# Recognition of a DUF1292 protein by a nanobody

The target was a DUF1292 domain-containing protein from Clostridiaceae: MKTNKLITVVNESGKKVDLELIDIVKMDGNEYVIVGPEDSNEAYAYKTVIKNGETEYLSVGQGEEFKKVLQKYNQH

The starting binder was a nanobody of 112 residues: EVQLVESGGGLVQAGGSLRLSCVASGIDIGTNIMAWYRQPPGNERDWVATIFGKLTFYADSVKGRFTVSRDNAKNTLYLQMNSLEPEDTATYYCWDYDNEIWGQGTLVTVSS

The site comprised a target helix bearing Phe66, Lys67, Leu70, Gln71, Tyr73 and Asn74, together with neighboring strands and loops. The binder's CDR1 and CDR3 loops met the helix, while CDR2 touched both the helix and the target segment from Asn41 to Tyr44. Numbering is sequential along each chain and follows no antibody scheme.

All structures and binding outcomes described here were computed, not measured. Each mutant was made from the running best, initially the starting binder, and its substitutions were carried forward only if it became the new running best.

## CDR2 and its neighbors along the helix

Relative to the running best, Thr50Leu with Tyr58His greatly weakened the predicted association. Binder Thr50 had rested against target Phe66, and binder Tyr58 against target Glu42. The mutant could not be placed reliably on the target, so there were no new contacts to show which substitution was responsible.

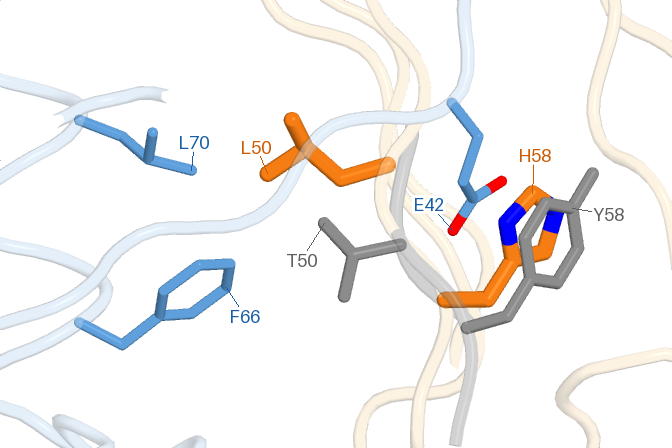
Thr50Leu and Tyr58His beside target Glu42, Phe66 and Leu70, with old side chains gray, new ones orange and target residues blue. These views use one predicted model apiece and draw its polar contacts as dashes; the text goes by what most predictions agree on, which may be fewer bonds.

For Gly53Lys, predicted binding was higher, and this mutant became the running best. The CDR2 glycine had made no lasting contact, whereas lysine lay against target Asn74 and hydrogen-bonded to it. Binder Phe52 also gained contact with target Tyr73. A long side chain with a polar tip probably extended the interface to groups beyond the reach of glycine.

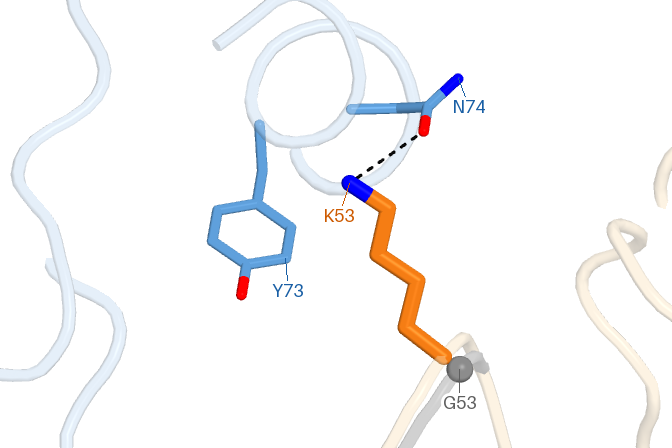
Gly53Lys beside target Tyr73 and Asn74.

There was reason to expect that Lys54Arg with Tyr97Thr made binding much weaker. In CDR3, Tyr97 had touched target Phe66 and Lys67, with hydrogen bonds to target Gln62 and Lys67; threonine met only target Gln71. Binder Arg54 gained a backbone hydrogen bond to target Asn41, but binder Phe52 lost target Leu70 and other helix contacts shifted, suggesting a less favorable seating.

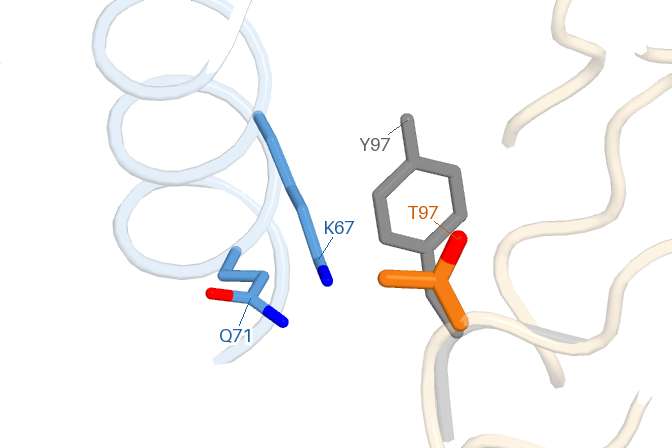
Tyr97Thr near target Lys67 and Gln71, with the old binder superposed on the new pose.

With Phe52Lys and Leu55Asn, modelled binding deteriorated sharply versus the running best. In CDR2, Phe52 had covered target Leu70, Tyr73 and Asn74, and Leu55 had touched target Ala43 and Tyr73. No dependable complex emerged. Burying charged or polar groups against this largely nonpolar patch may have been costly, although the two substitutions were not separated.

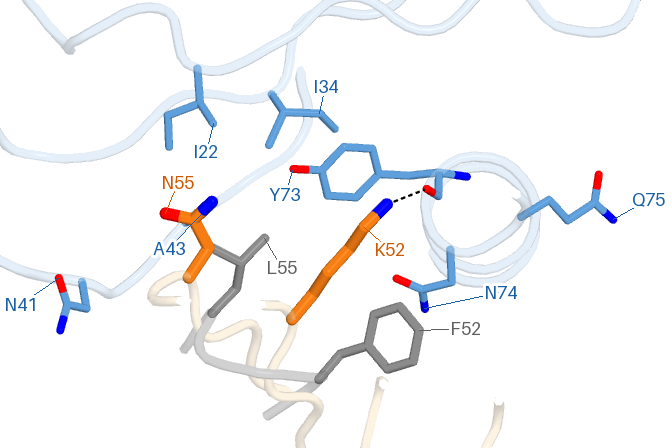
Phe52Lys and Leu55Asn among target Ile22, Ala43, Tyr73 and Asn74.

The predicted effect of Ile33Leu, Phe52Val and Lys54Asp was favorable, and all three entered the running best. In CDR1, Leu33 kept target Leu70 and exchanged target Lys67 for Gln71. Binder Val52 gave up target Leu70 but retained Tyr73 and Asn74, while binder position 54 still only grazed target Asn41. The hydrogen bond from binder Lys53 moved from target Asn74 to the backbone of target Tyr73. The binder may have settled better against the helix, but no single substitution could be credited.

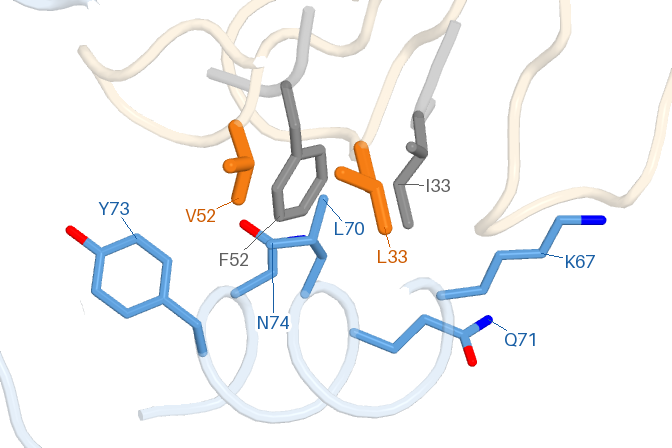
Ile33Leu and Phe52Val along target Lys67, Leu70, Gln71, Tyr73 and Asn74.

## The pocket between helix and strands

When Leu33His with Phe57Val was assessed, the mutant was predicted to bind far less strongly than the running best. Phe57 of CDR2 had occupied a pocket formed by target Ile34, Ala43, Tyr44, Phe66 and Leu70. Valine no longer reached Ile34 or Tyr44 and probably left the pocket underfilled. Binder His33, which traded target Gln71 for Asn74, may also have contributed.

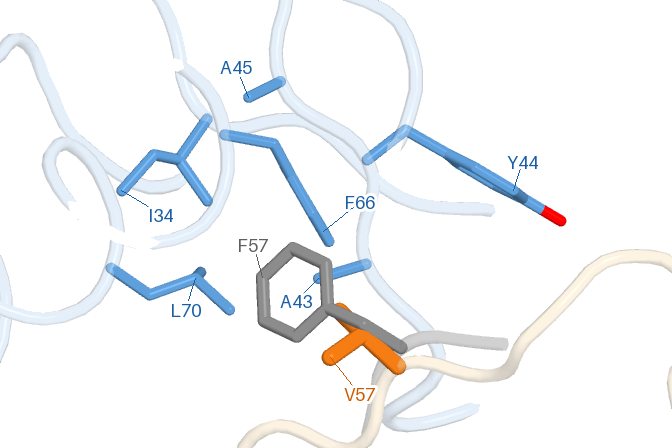
Phe57Val among target Ile34, Ala43, Tyr44, Phe66 and Leu70.

Relative to the running best, Leu33Val with Phe57Trp weakened the computed association. Tryptophan kept the pocket contacts of phenylalanine and added target Ala45, while binder Val33 left target Leu70 and Gln71 for Asn74. The larger ring may have fitted less comfortably, or the altered CDR1 packing may have outweighed its added reach.

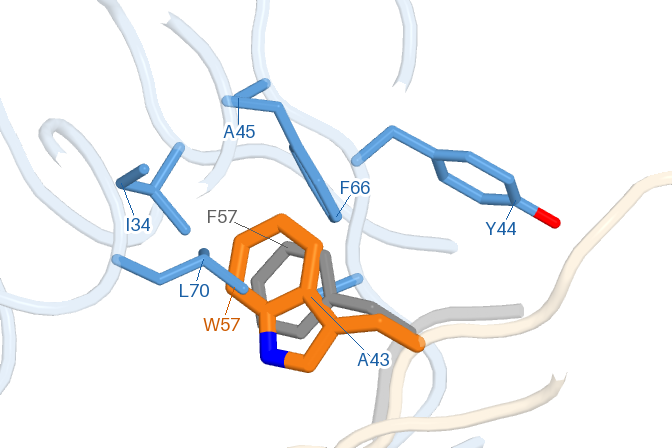
Phe57Trp among target Ile34, Tyr44, Ala45, Phe66 and Leu70.

## CDR1 and the CDR2 face

For Leu33Asp with Val52Glu, predicted binding was much lower. Binder Leu33 had lain against target Leu70 and Gln71, and binder Val52 against target Tyr73 and Asn74. The mutant had no well-defined binding position. Carboxylates are costly to strip of water, which plausibly made them poor replacements for aliphatic groups on this helix face.

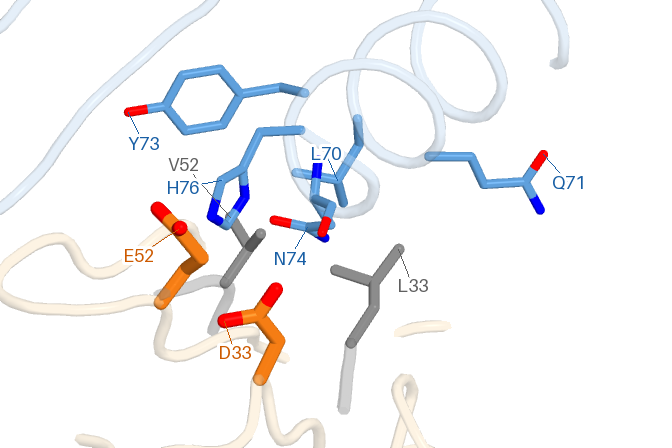
Leu33Asp and Val52Glu near target Leu70, Gln71, Tyr73 and Asn74.

Asn32Gly was expected to make binding neither appreciably stronger nor weaker, and it was not kept. The CDR1 asparagine had merely brushed target Asn74, and glycine made no persistent contact, so the side chain apparently contributed little.

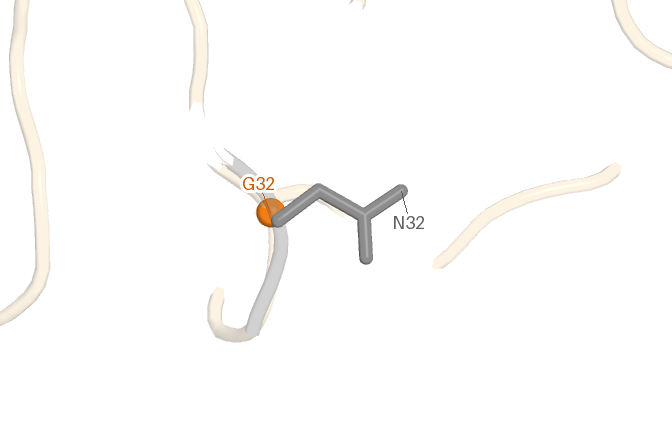
Asn32Gly, with no target residue near enough to be drawn.

With Leu33Ile and Leu55Phe, modelled binding held about steady, leaving the running best unchanged. Binder Ile33 kept target Gln71 and exchanged Leu70 for Asn74. Binder Phe55 retained target Ile22 and Ala43 but met Asn41 in place of Tyr73. Binder Val52 picked up target Leu70, so gains and losses may have roughly cancelled.

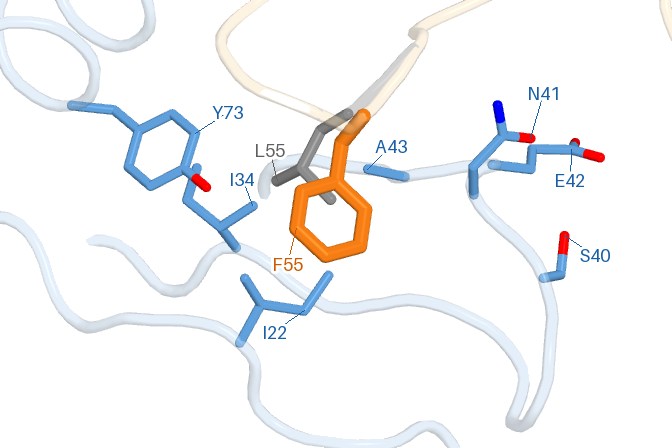
Leu55Phe beside target Ile22, Asn41, Ala43 and Tyr73.

The computed effect of Phe57Ile with Tyr97Trp was strongly detrimental. Like valine before it, binder Ile57 fell short of target Ile34 and Tyr44, again suggesting that a branched aliphatic group could not replace the flat ring. Binder Trp97 kept target Lys67 but lost Gln71, so the cost could not be assigned to the pocket alone.

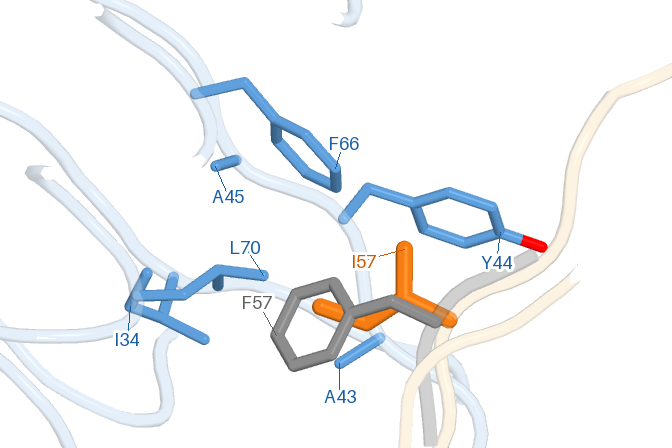
Phe57Ile among target Ile34, Ala43, Tyr44, Phe66 and Leu70.

The mutant carrying Thr31Ser and Leu33Ile was predicted to bind about as strongly as the running best and was set aside. Binder position 31 only skimmed target Asn74 with either side chain. Binder Ile33 preserved contact with target Leu70 and Gln71 and added Asn74, consistent with a helix face that accepted either aliphatic isomer.

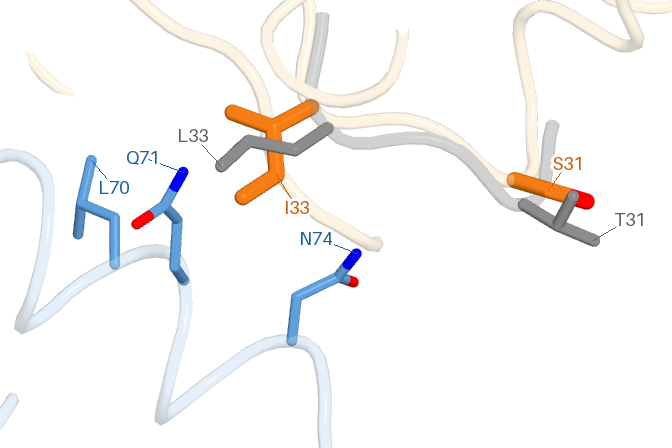
Thr31Ser and Leu33Ile beside target Leu70, Gln71 and Asn74.

Relative to the running best, Val52Gln, Lys53Gln and Phe57Leu together severely weakened the predicted association. Binder Val52 and Lys53 had both engaged target Tyr73 and Asn74, while binder Phe57 had filled the pocket. No trustworthy arrangement was obtained for the mutant, perhaps because both parts of the CDR2 interface were disturbed at once.

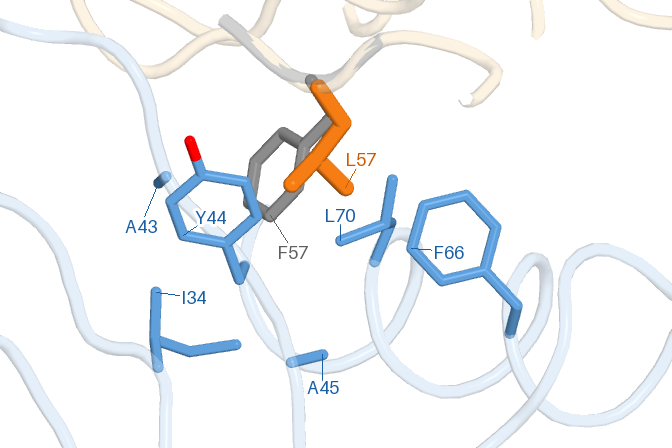
Phe57Leu among target Ile34, Tyr44, Phe66 and Leu70, with the mutant superposed on the earlier design's pose.

## The rim near target Asn41

For Asp54Ser, computed binding was essentially steady, and aspartate stayed in the running best. Binder Asp54 had scarcely reached target Asn41, whereas serine formed a hydrogen bond to it through the binder's backbone. That added bond brought no evident benefit at this peripheral position.

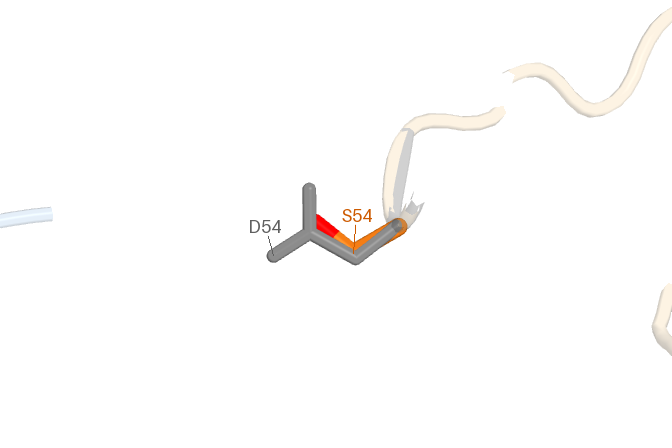
Asp54Ser, with no target residue close enough to be shown.

There was reason to expect that Asn32Asp with Leu55Thr made binding stronger, and both joined the running best. Binder Thr55 preserved the contacts of leucine with target Ile22, Ala43 and Tyr73 and added a hydrogen bond to Tyr73. Binder Lys53 gained a salt bridge to target Asp23, and binder Phe57 now reached target Tyr73. Threonine plausibly suited the site by offering both a methyl group and a hydroxyl. Binder Asp32 remained at the fringe of target Asn74, though an indirect contribution could not be excluded.

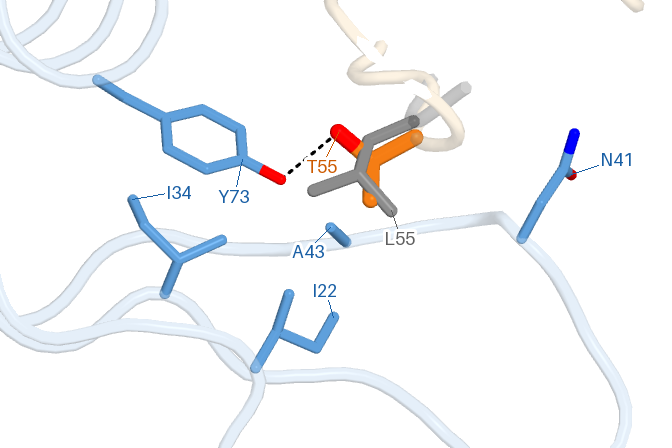
Leu55Thr beside target Ile22, Ile34, Asn41, Ala43 and Tyr73.

## The pocket and the CDR3 edge

With Asp54Leu, Phe57Tyr and Tyr97Asn, predicted binding deteriorated steeply versus the running best. Binder Asp54 had hardly touched the target, but Phe57 had filled the pocket and Tyr97 had leaned on target Gln71. The mutant's orientation was uncertain. A hydroxyl might have been unwelcome in the nonpolar pocket, although the accompanying substitutions left this unproven.

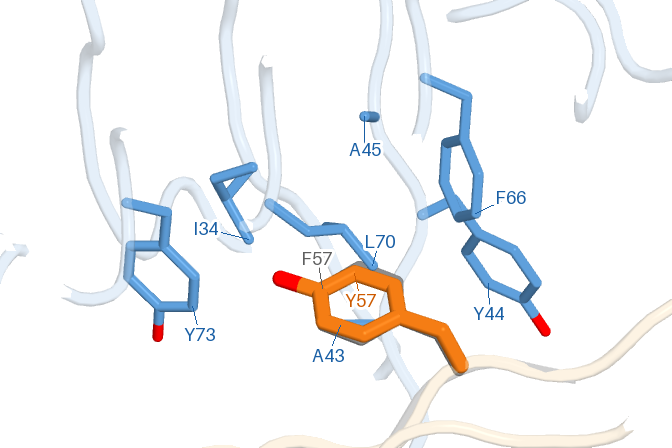
Phe57Tyr among target Ile34, Tyr44, Phe66, Leu70 and Tyr73, with the mutant overlaid on the earlier design's pose.

The modelled effect of Thr50Leu with Phe57Glu was highly detrimental. Binder Thr50 had adjoined target Leu70, which also lined the pocket around binder Phe57. No reliable complex was found. A charge in that hydrophobic pocket was a likely liability, but Thr50Leu had also figured in an earlier large loss.

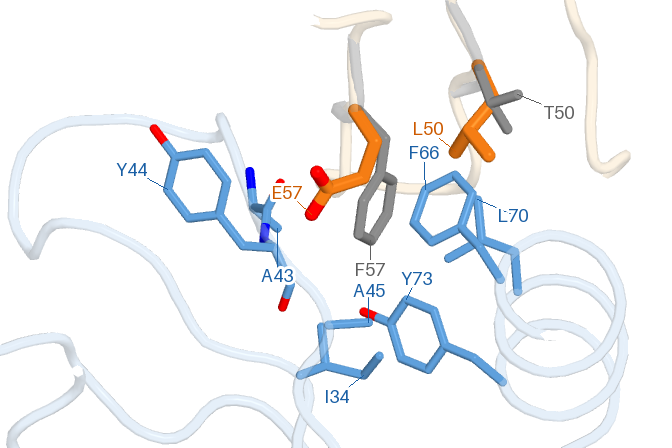
Thr50Leu and Phe57Glu near target Ile34, Tyr44, Phe66 and Leu70, with the mutant overlaid on the earlier design's pose.

When Asp54Ile with Tyr97Lys was assessed, the mutant was predicted to bind far less strongly than the running best. Binder Asp54 had grazed target Asn41, and binder Tyr97 had contacted target Gln71. The new side chains could not be located with confidence, so repulsion between the introduced lysine and target Lys67 remained a conjecture.

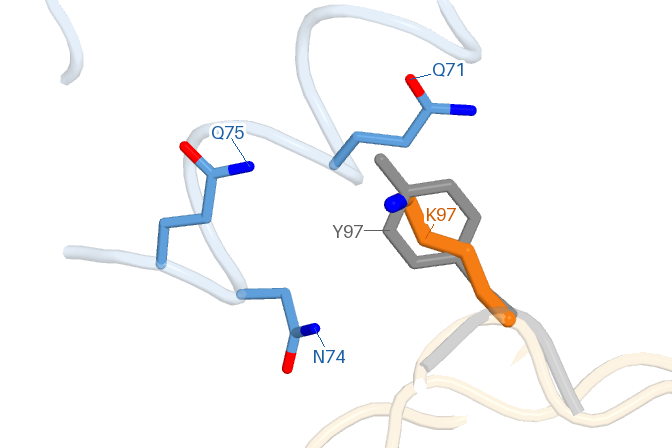
Tyr97Lys near target Gln71, Asn74 and Gln75, with the mutant superposed on the earlier design's pose.

Relative to the running best, Leu33Val, Asp54Thr and Tyr97Asp left the predicted association about the same and were not adopted. Binder Asp97 kept contact with target Gln71, hydrogen-bonded to it and formed a salt bridge with target Lys67. The backbone of binder Thr54 bonded to target Asn41. However, binder Val33 lost target Leu70, binder Lys53 lost its salt bridge, and backbone bonds to target Gln62 disappeared, perhaps offsetting the gains.

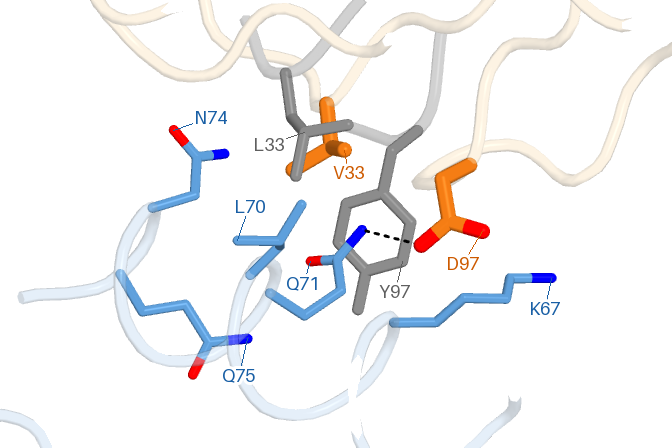
Leu33Val and Tyr97Asp beside target Lys67, Leu70, Gln71 and Asn74.

## The interface as a whole

The best design overall carried Asn32Asp, Ile33Leu, Phe52Val, Gly53Lys, Lys54Asp and Leu55Thr. It was predicted to bind far better than the starting binder, and its interface was modelled with confidence.

Its sequence was: EVQLVESGGGLVQAGGSLRLSCVASGIDIGTDLMAWYRQPPGNERDWVATIVKDTTFYADSVKGRFTVSRDNAKNTLYLQMNSLEPEDTATYYCWDYDNEIWGQGTLVTVSS

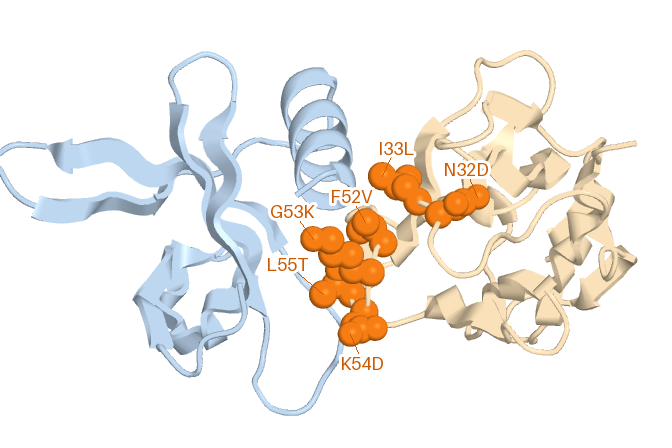
The whole final complex, with the target pale blue, the binder pale orange and side chains that differ from the start as orange spheres.

The predictions favored an interface carried chiefly by CDR2, with binder Phe57 in the hydrophobic pocket and the backbone of binder Thr56 paired with target Asn41 and Ala43. Near target Tyr73 and Asn74, they favored a nonpolar residue such as valine at binder position 52, threonine for combined packing and hydrogen bonding at 55, and lysine at 53, the only gain traced to a single substitution. Binder position 33 suited an aliphatic side chain against the helix, and position 97 accepted tyrosine or, in one combination, an aspartate paired with target Lys67. Binder positions 31, 32 and 54 were peripheral and tolerated small replacements.

The predictions disfavored every mutant that replaced binder Phe57, as well as those with charged or polar residues at 52, histidine or aspartate at 33, leucine at 50, or threonine, asparagine, lysine or tryptophan at 97. Each of these substitutions came with others, so the individual cautions remained inferences, with the case for keeping Phe57 the best supported.